The target was the CRISPR-associated protein Csx16 from Gammaproteobacteria.

Target sequence: MTVYFVSRHAGARDWLARQGLAVDQQIAHLDPAGVIQGDTVIGTLPVNLAAEVCARGARYVHLSLQLPLDRRGQELTADELEAHGARLQAYTVSAV

Starting minibinder sequence: DNEGGEEQIVERTFKSERAMKRFAKRMARKLKKQGYGKVLAVMRYDPENKVWVIIIAAIRAENQ

Folding the sequences together gives this model.
């Protein structure tokens, strides 16, 4: 089973390793057609895409982060991600 | 980054996952009668407060 990380932050793989999560692929954009049951997707997906991920039987883990405006778009180290409140939260998103 | 035009309708908390899921089904039926074409439940557990949190989002059918 595959762990996808949908993020542009350079230090986020190391930060995820601190959380006990090994990432198999880091990608800028997820094509949900390749997601299968038992996969994990970590990132900041739009709600519709997160729903598609969950509908395919995969786990969605949301990465939340509070960045000052002067740091937006910059690569952050794992220490910087933690300092800016990086958190992981599992969500179940479902079309009902 | 929102691509779908979804609208947040309500946020609620529940002490049980089952009660939260029943609420989601009731809201889906209600919102679909009101003309929403797609209803999404965004669900998580909040361990600090020991509650399940649900946000109901909806997209109007063919009327964006």
């Amino acid at each position: 089973m595959t762990v996808y990380f949908v993020s542009r932050h350079a230090g986020a793989r190391d930060w995820l390793a601190r959380q006990g999560l090994a990432v198999d692929q880091q990608i800028a954009h997820l094509d949900p057609a390749g997601v299968i049951q038992g996969d994990t997707v970590i990132g900041t997906l739009p709600v519709n895409l997160a729903a598609e991920v969950c509908a395919r039987g995969a786990r969605y883990v949301h990465l939340s982060l509070q960045l000052p405006l002067d740091r937006r778009g910059q690569e952050l180290t794992a220490d910087e991600l933690e300092a800016h409140g990086a958190r992981l939260q599992a969500y179940t998103v479902s079309a009902v | 980054d929102n691509e779908g035009g979804e609208e947040q309708i309500v946020e609620r908390t529940f002490k049980s996952e089952r009660a939260m899921k029943r609420f989601a089904k009731r809201m889906a039926r209600k919102l679909k009668k009101q003309g929403y074409g797609k209803v999404l439940a965004v669900m998580r557990y909040d361990p600090e407060n020991k509650v399940w949190v649900i946000i109901i989002a909806a997209i109007r059918a063919e009327n964006q």

Every structure and outcome described here came from computational prediction, and none was measured.

The first variant combined R44H in the binder's second strand with A57F in its third, and predicted affinity was much higher than for the starting design. His44 lay against the target's Gln89 and Tyr91, as the arginine had. Ala57 had made no consistent contact, whereas Phe57 reached Val47 on a target helix. Covering that nonpolar side chain plausibly helped, although the effects of the two mutations were not separated. Both were carried forward.

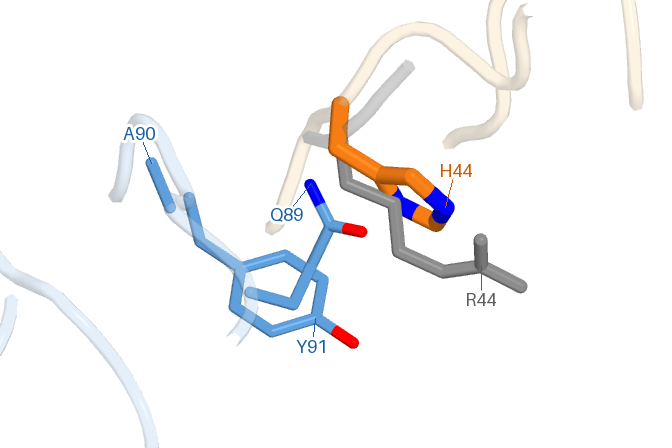
R44H beside the target's Gln89, Ala90 and Tyr91, with the old side chain in gray, the new one in orange and target residues in blue. Throughout, dashed lines are the polar contacts of just the one model drawn; the text goes by what most predictions agree on, which may be fewer bonds.

Pairing K32H in the binder's first helix with the reversion H44R greatly reduced predicted binding relative to the best design so far. Lys32 had donated a hydrogen bond to the backbone of the target's Val96, a residue the shorter histidine only grazed. Arg44 retained the contacts with the target's Gln89 and Tyr91. The lost hydrogen bond was the more visible explanation, but the reversion may also have contributed.

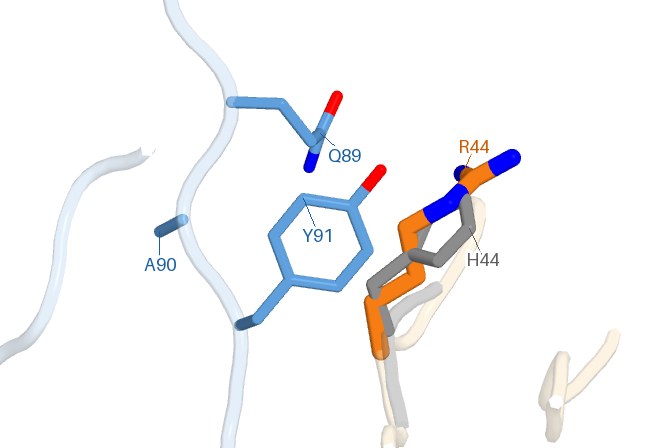
H44R next to the target's Gln89, Ala90 and Tyr91.

With L40K and A41E, both in the second strand, the predicted effect was strongly negative. Leu40 had rested against the target's Val47, Asn48 and Ala95, while the backbone of Ala41 had paired with that of the target's Ser94. The variant could not be placed reliably on the target, so its contacts were unknown. Long, charged side chains were probably costly to bury in these largely nonpolar surroundings.

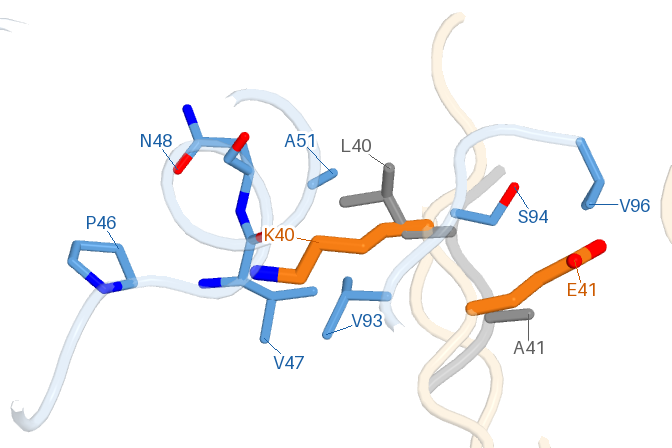
L40K and A41E laid onto the earlier design's pose, with target residues including Val47, Asn48, Ser94 and Val96.

A variant carrying A24S in the first helix and L40M in the second strand was predicted to weaken binding greatly. Ser24, like the alanine, only brushed the target's Val96. Met40 kept the leucine's contacts with the target's Val47 and Ala95 but lost Asn48, while the binder's Ala41 gained contact with Val96. Flexible methionine may have filled the site less well than branched leucine, or serine may have unsettled the helix.

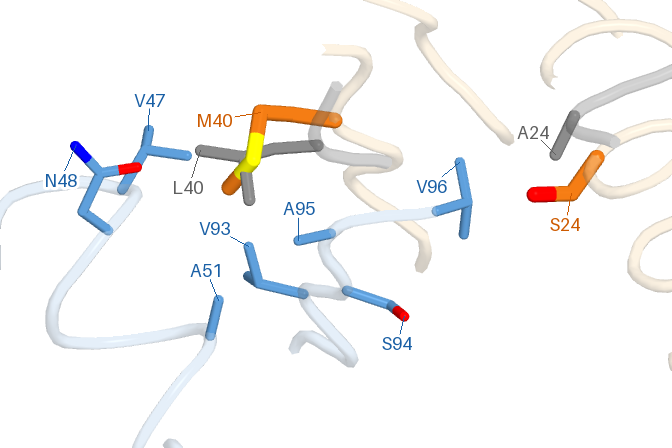
L40M and A24S with target residues including Val47, Asn48, Ala95 and Val96.

H44M and F57D, in neighboring strands, made the binder far less likely to bind, by the model. His44 had met the target's Gln89 and Tyr91, and Phe57 had covered its Val47, but no dependable complex emerged for the variant. Exchanging an aromatic ring for a carboxylate beside a valine was a likely penalty, with the methionine's share unresolved.

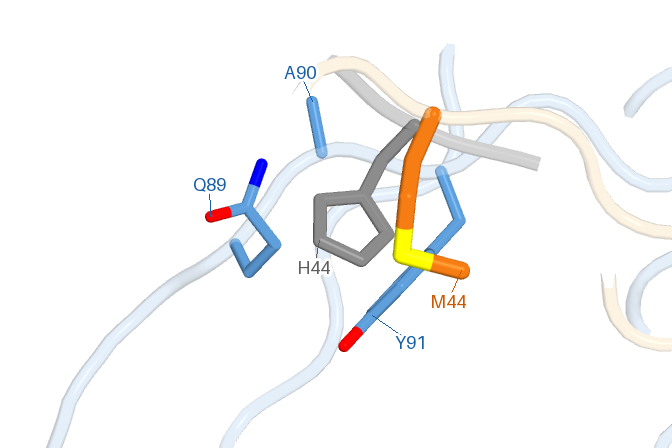
H44M superimposed on the earlier design's pose, near the target's Gln89, Ala90 and Tyr91.

Predicted affinity was much lower with A24L in the first helix and M43N in the second strand. Ala24 had sat just within reach of the target's Val96, and Met43 had both leaned on the target's Thr92 and paired with its backbone. The new binding arrangement was uncertain. Leucine may have crowded its neighbors, and asparagine, which is polar and a poor strand former, may have loosened the pairing.

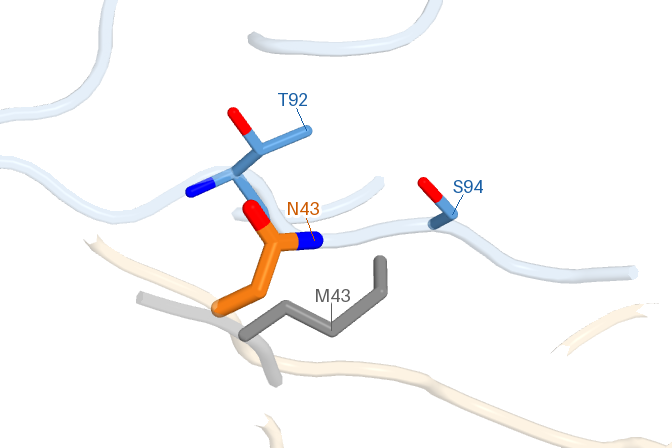
M43N alongside the target's Thr92 and Ser94.

E3N, in the loop at the binder's amino terminus, left predicted binding essentially unchanged. Glu3 had held no lasting contact with the target, and Asn3 merely skimmed the target's Pro46. The charge at this position seemed to matter little, and the mutation was not kept.

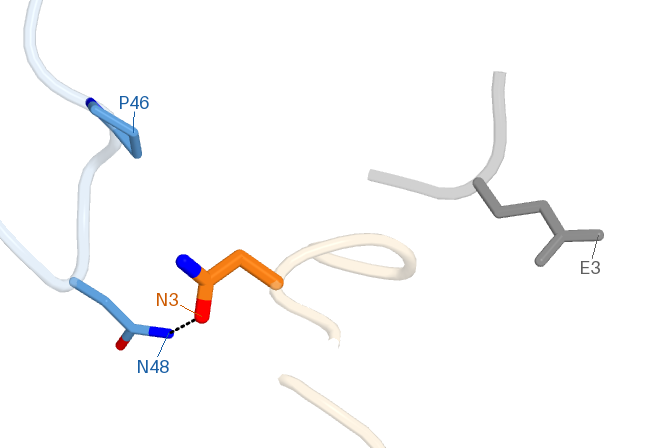
E3N near the target's Pro46 and Asn48, with the old binder laid onto the new pose.

The second-strand mutations V39L and A41S together had a large negative predicted effect. Val39 and Ala41 had formed backbone hydrogen bonds with the target's Val96 and Ser94, respectively, and the variant had no trustworthy placement. Such bonds do not involve side chains directly, but a longer or more polar side chain could have kept the strands from settling together.

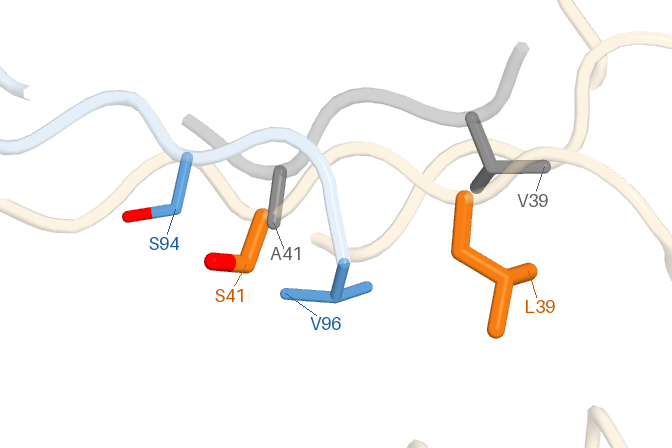
V39L and A41S opposite the target's Ser94 and Val96.

On its own, V39L lowered predicted affinity, though less severely. Leu39 preserved the backbone hydrogen bond to the target's Val96 but lost the packing that valine had made against it. Valine's compact, beta-branched shape probably suited this strand better. The comparison also suggested that A41S had added to the loss in the preceding variant.

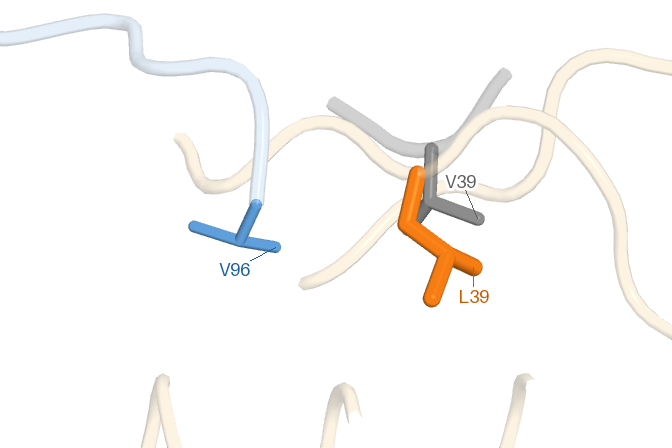
V39L beside the target's Val96.

When the same positions received V39Y and A41N, predicted binding was sharply reduced. The original residues had paired with the target's Val96 and Ser94, whereas the variant's position was too uncertain for contacts to be assigned. Both replacements added bulk and a polar group, which the closely apposed chains may have been unable to accommodate.

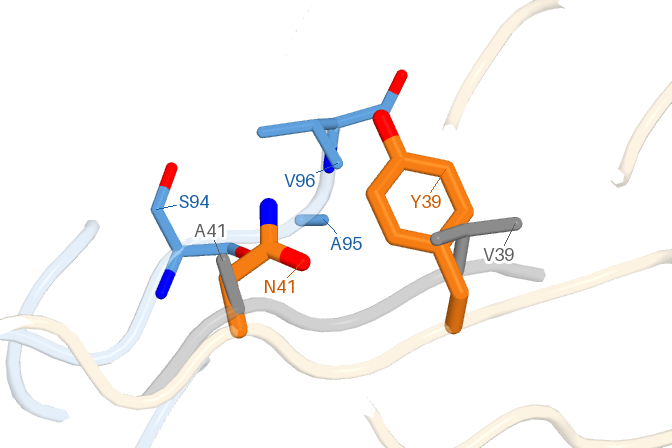
A41N and V39Y placed on the earlier design's pose, with the target's Ser94, Ala95 and Val96.

E6F, in the amino-terminal loop, was predicted to strengthen binding greatly. Glu6 had made only glancing contact with the target's Val47 and Asn48, while Phe6 settled against both. The ring probably shielded this patch from water better than a carboxylate could. Elsewhere in the binder, Glu3 gained a hydrogen bond to the backbone of Val47, Leu40 reached the target's Ala51, and Ala24 gained packing against the target's Val96 as Val39 lost it. This variant became the best design so far.

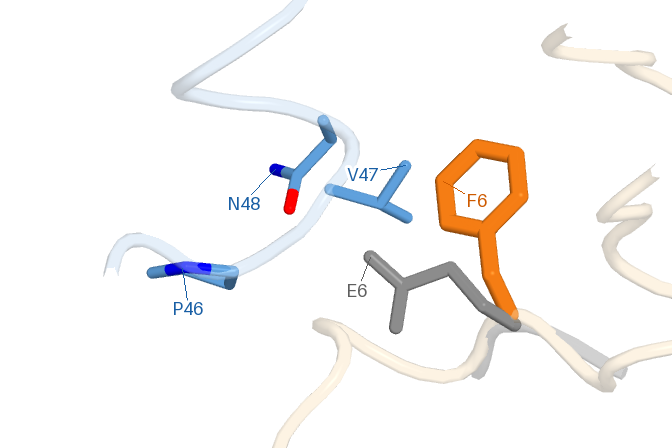
E6F with the target's Pro46, Val47 and Asn48.

Combining F6S in that loop with M43L in the second strand gave much lower predicted affinity. Ser6 kept only a faint touch on the target's Val47, and the binder lost both the Glu3 hydrogen bond and Leu40's contact with the target's Ala51. Leu43 reproduced methionine's backbone pairing and packing with the target's Thr92. The contacts thus pointed toward the missing ring, without excluding a cost from M43L.

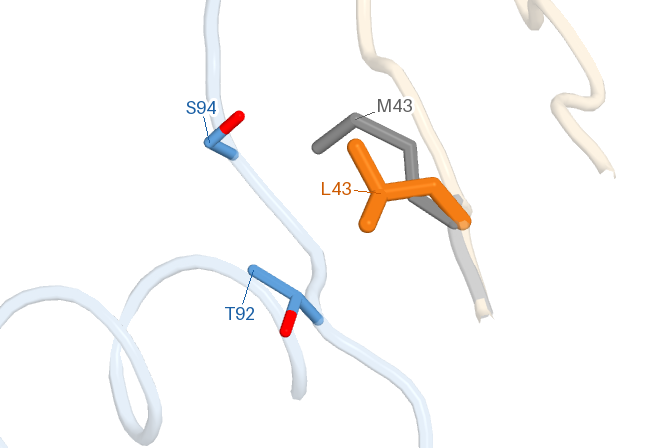
M43L near the target's Thr92 and Ser94.

The predicted effect of F57L, in the third strand, was negative. Leucine still met the target's Val47, but the binder lost the Glu3 hydrogen bond, Ala24's contact with the target's Val96 and Leu40's with its Asn48. A new hydrogen bond from the binder's Lys38 to Asn48 and renewed packing of its Val39 against Val96 apparently did not compensate. The broader aromatic ring may have supported the surrounding interface better than leucine could.

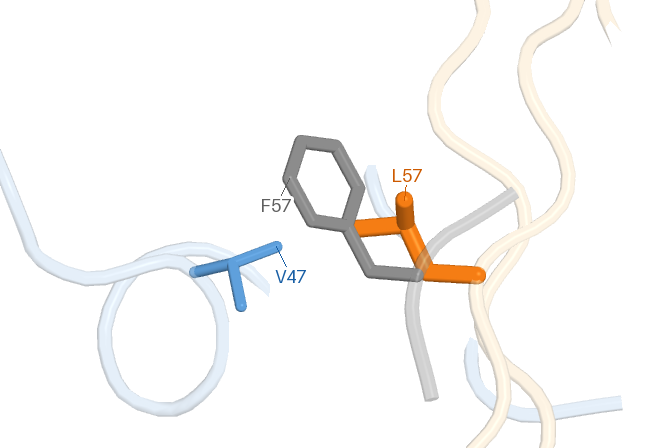
F57L next to the target's Val47.

Predicted binding was about the same with E3S in the loop and V42A in the second strand. Ser3 exchanged glutamate's hydrogen bond to the target's Val47 for light contacts with Pro46, Val47 and Asn48. Ala42 stayed against the target's Tyr91 but no longer reached Val93. Unless the mutations offset each other, neither lost interaction appeared essential. The best design so far retained Glu3 and Val42.

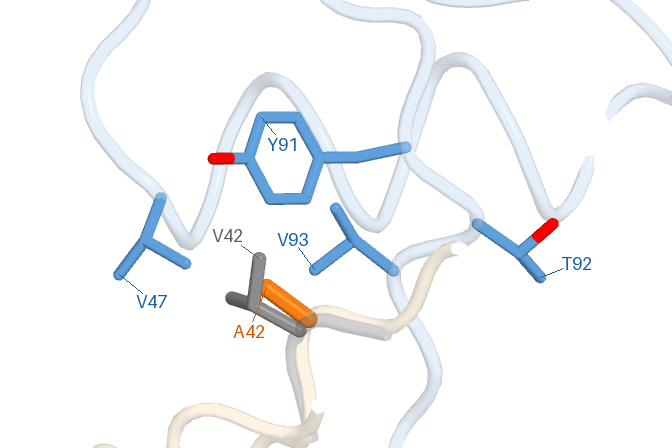
V42A among the target's Val47, Tyr91, Thr92 and Val93.

By the model, A41V in the second strand left the design much less likely to bind. Ala41 had paired with the backbone of the target's Ser94, and with valine no reliable complex was obtained. Because valine is nonpolar and favors strands, size was the likeliest problem. That reading fitted the variants containing glutamate, serine or asparagine here, all larger than alanine, although each of those carried another mutation.

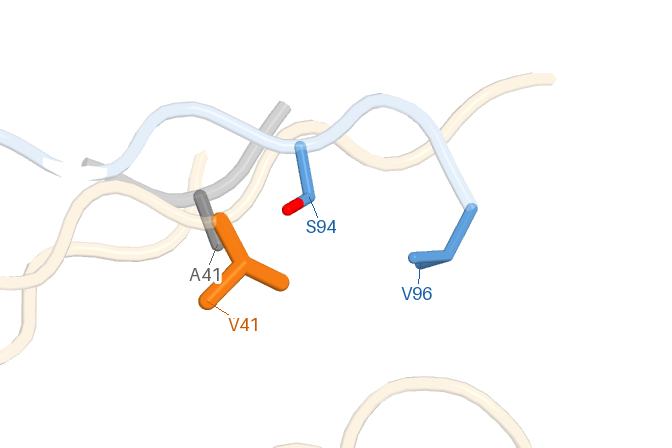
A41V beside the target's Ser94 and Val96.

After I55T, in the third strand, predicted binding was effectively unchanged. Neither isoleucine nor threonine made persistent contact with the target, and their shared beta branching probably preserved the strand. The mutation was not carried forward.

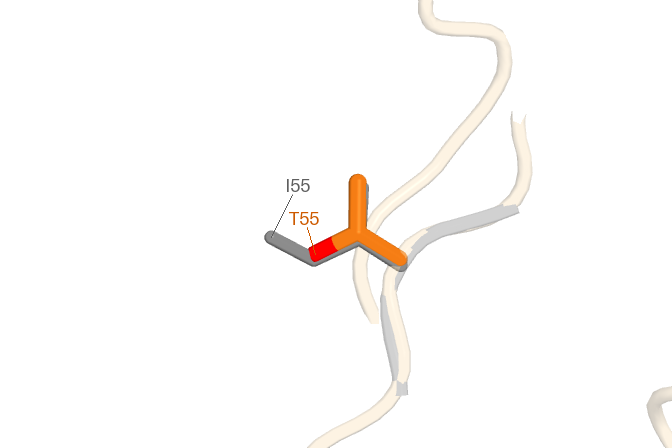
I55T, with no target residue close enough to be drawn.

The best design overall carried E6F, R44H and A57F. Its interface was modelled with confidence, and its predicted affinity was much higher than that of the starting design.

Final sequence: DNEGGFEQIVERTFKSERAMKRFAKRMARKLKKQGYGKVLAVMHYDPENKVWVIIIFAIRAENQ

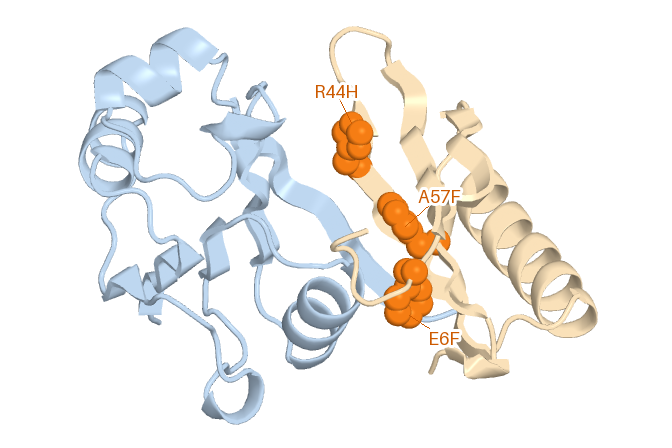
The whole final complex, with the target in pale blue, the binder in pale orange and side chains that differ from the start as orange spheres.

The predictions favored a binder that paired a strand with the target's carboxy-terminal stretch, joining the backbones of binder residues 39, 41 and 43 to the target's Val96, Ser94 and Thr92. Position 41 did best as a small alanine, position 39 preferred valine to leucine, and methionine was retained at 43, where no replacement was tested alone. From the binder's helix, Ala24 and Ala28 lay against the target's Val96, and Lys32 supplied a long hydrogen-bond donor to its backbone. At the other end of the strand, the binder's His44 met the target's Gln89 and Tyr91, though its advantage over arginine was never isolated.

The predictions also favored generous nonpolar cover around the target's Val47 and Asn48, with phenylalanine at binder positions 6 and 57 and leucine at 40. Binder positions 3, 42 and 55 tolerated the substitutions tried. The changes to avoid, by the model, were added bulk at 39 or 41 and a smaller side chain at 57, and probably also the loss of Lys32 or the placement of charged or small polar residues at 6, 40 or 57.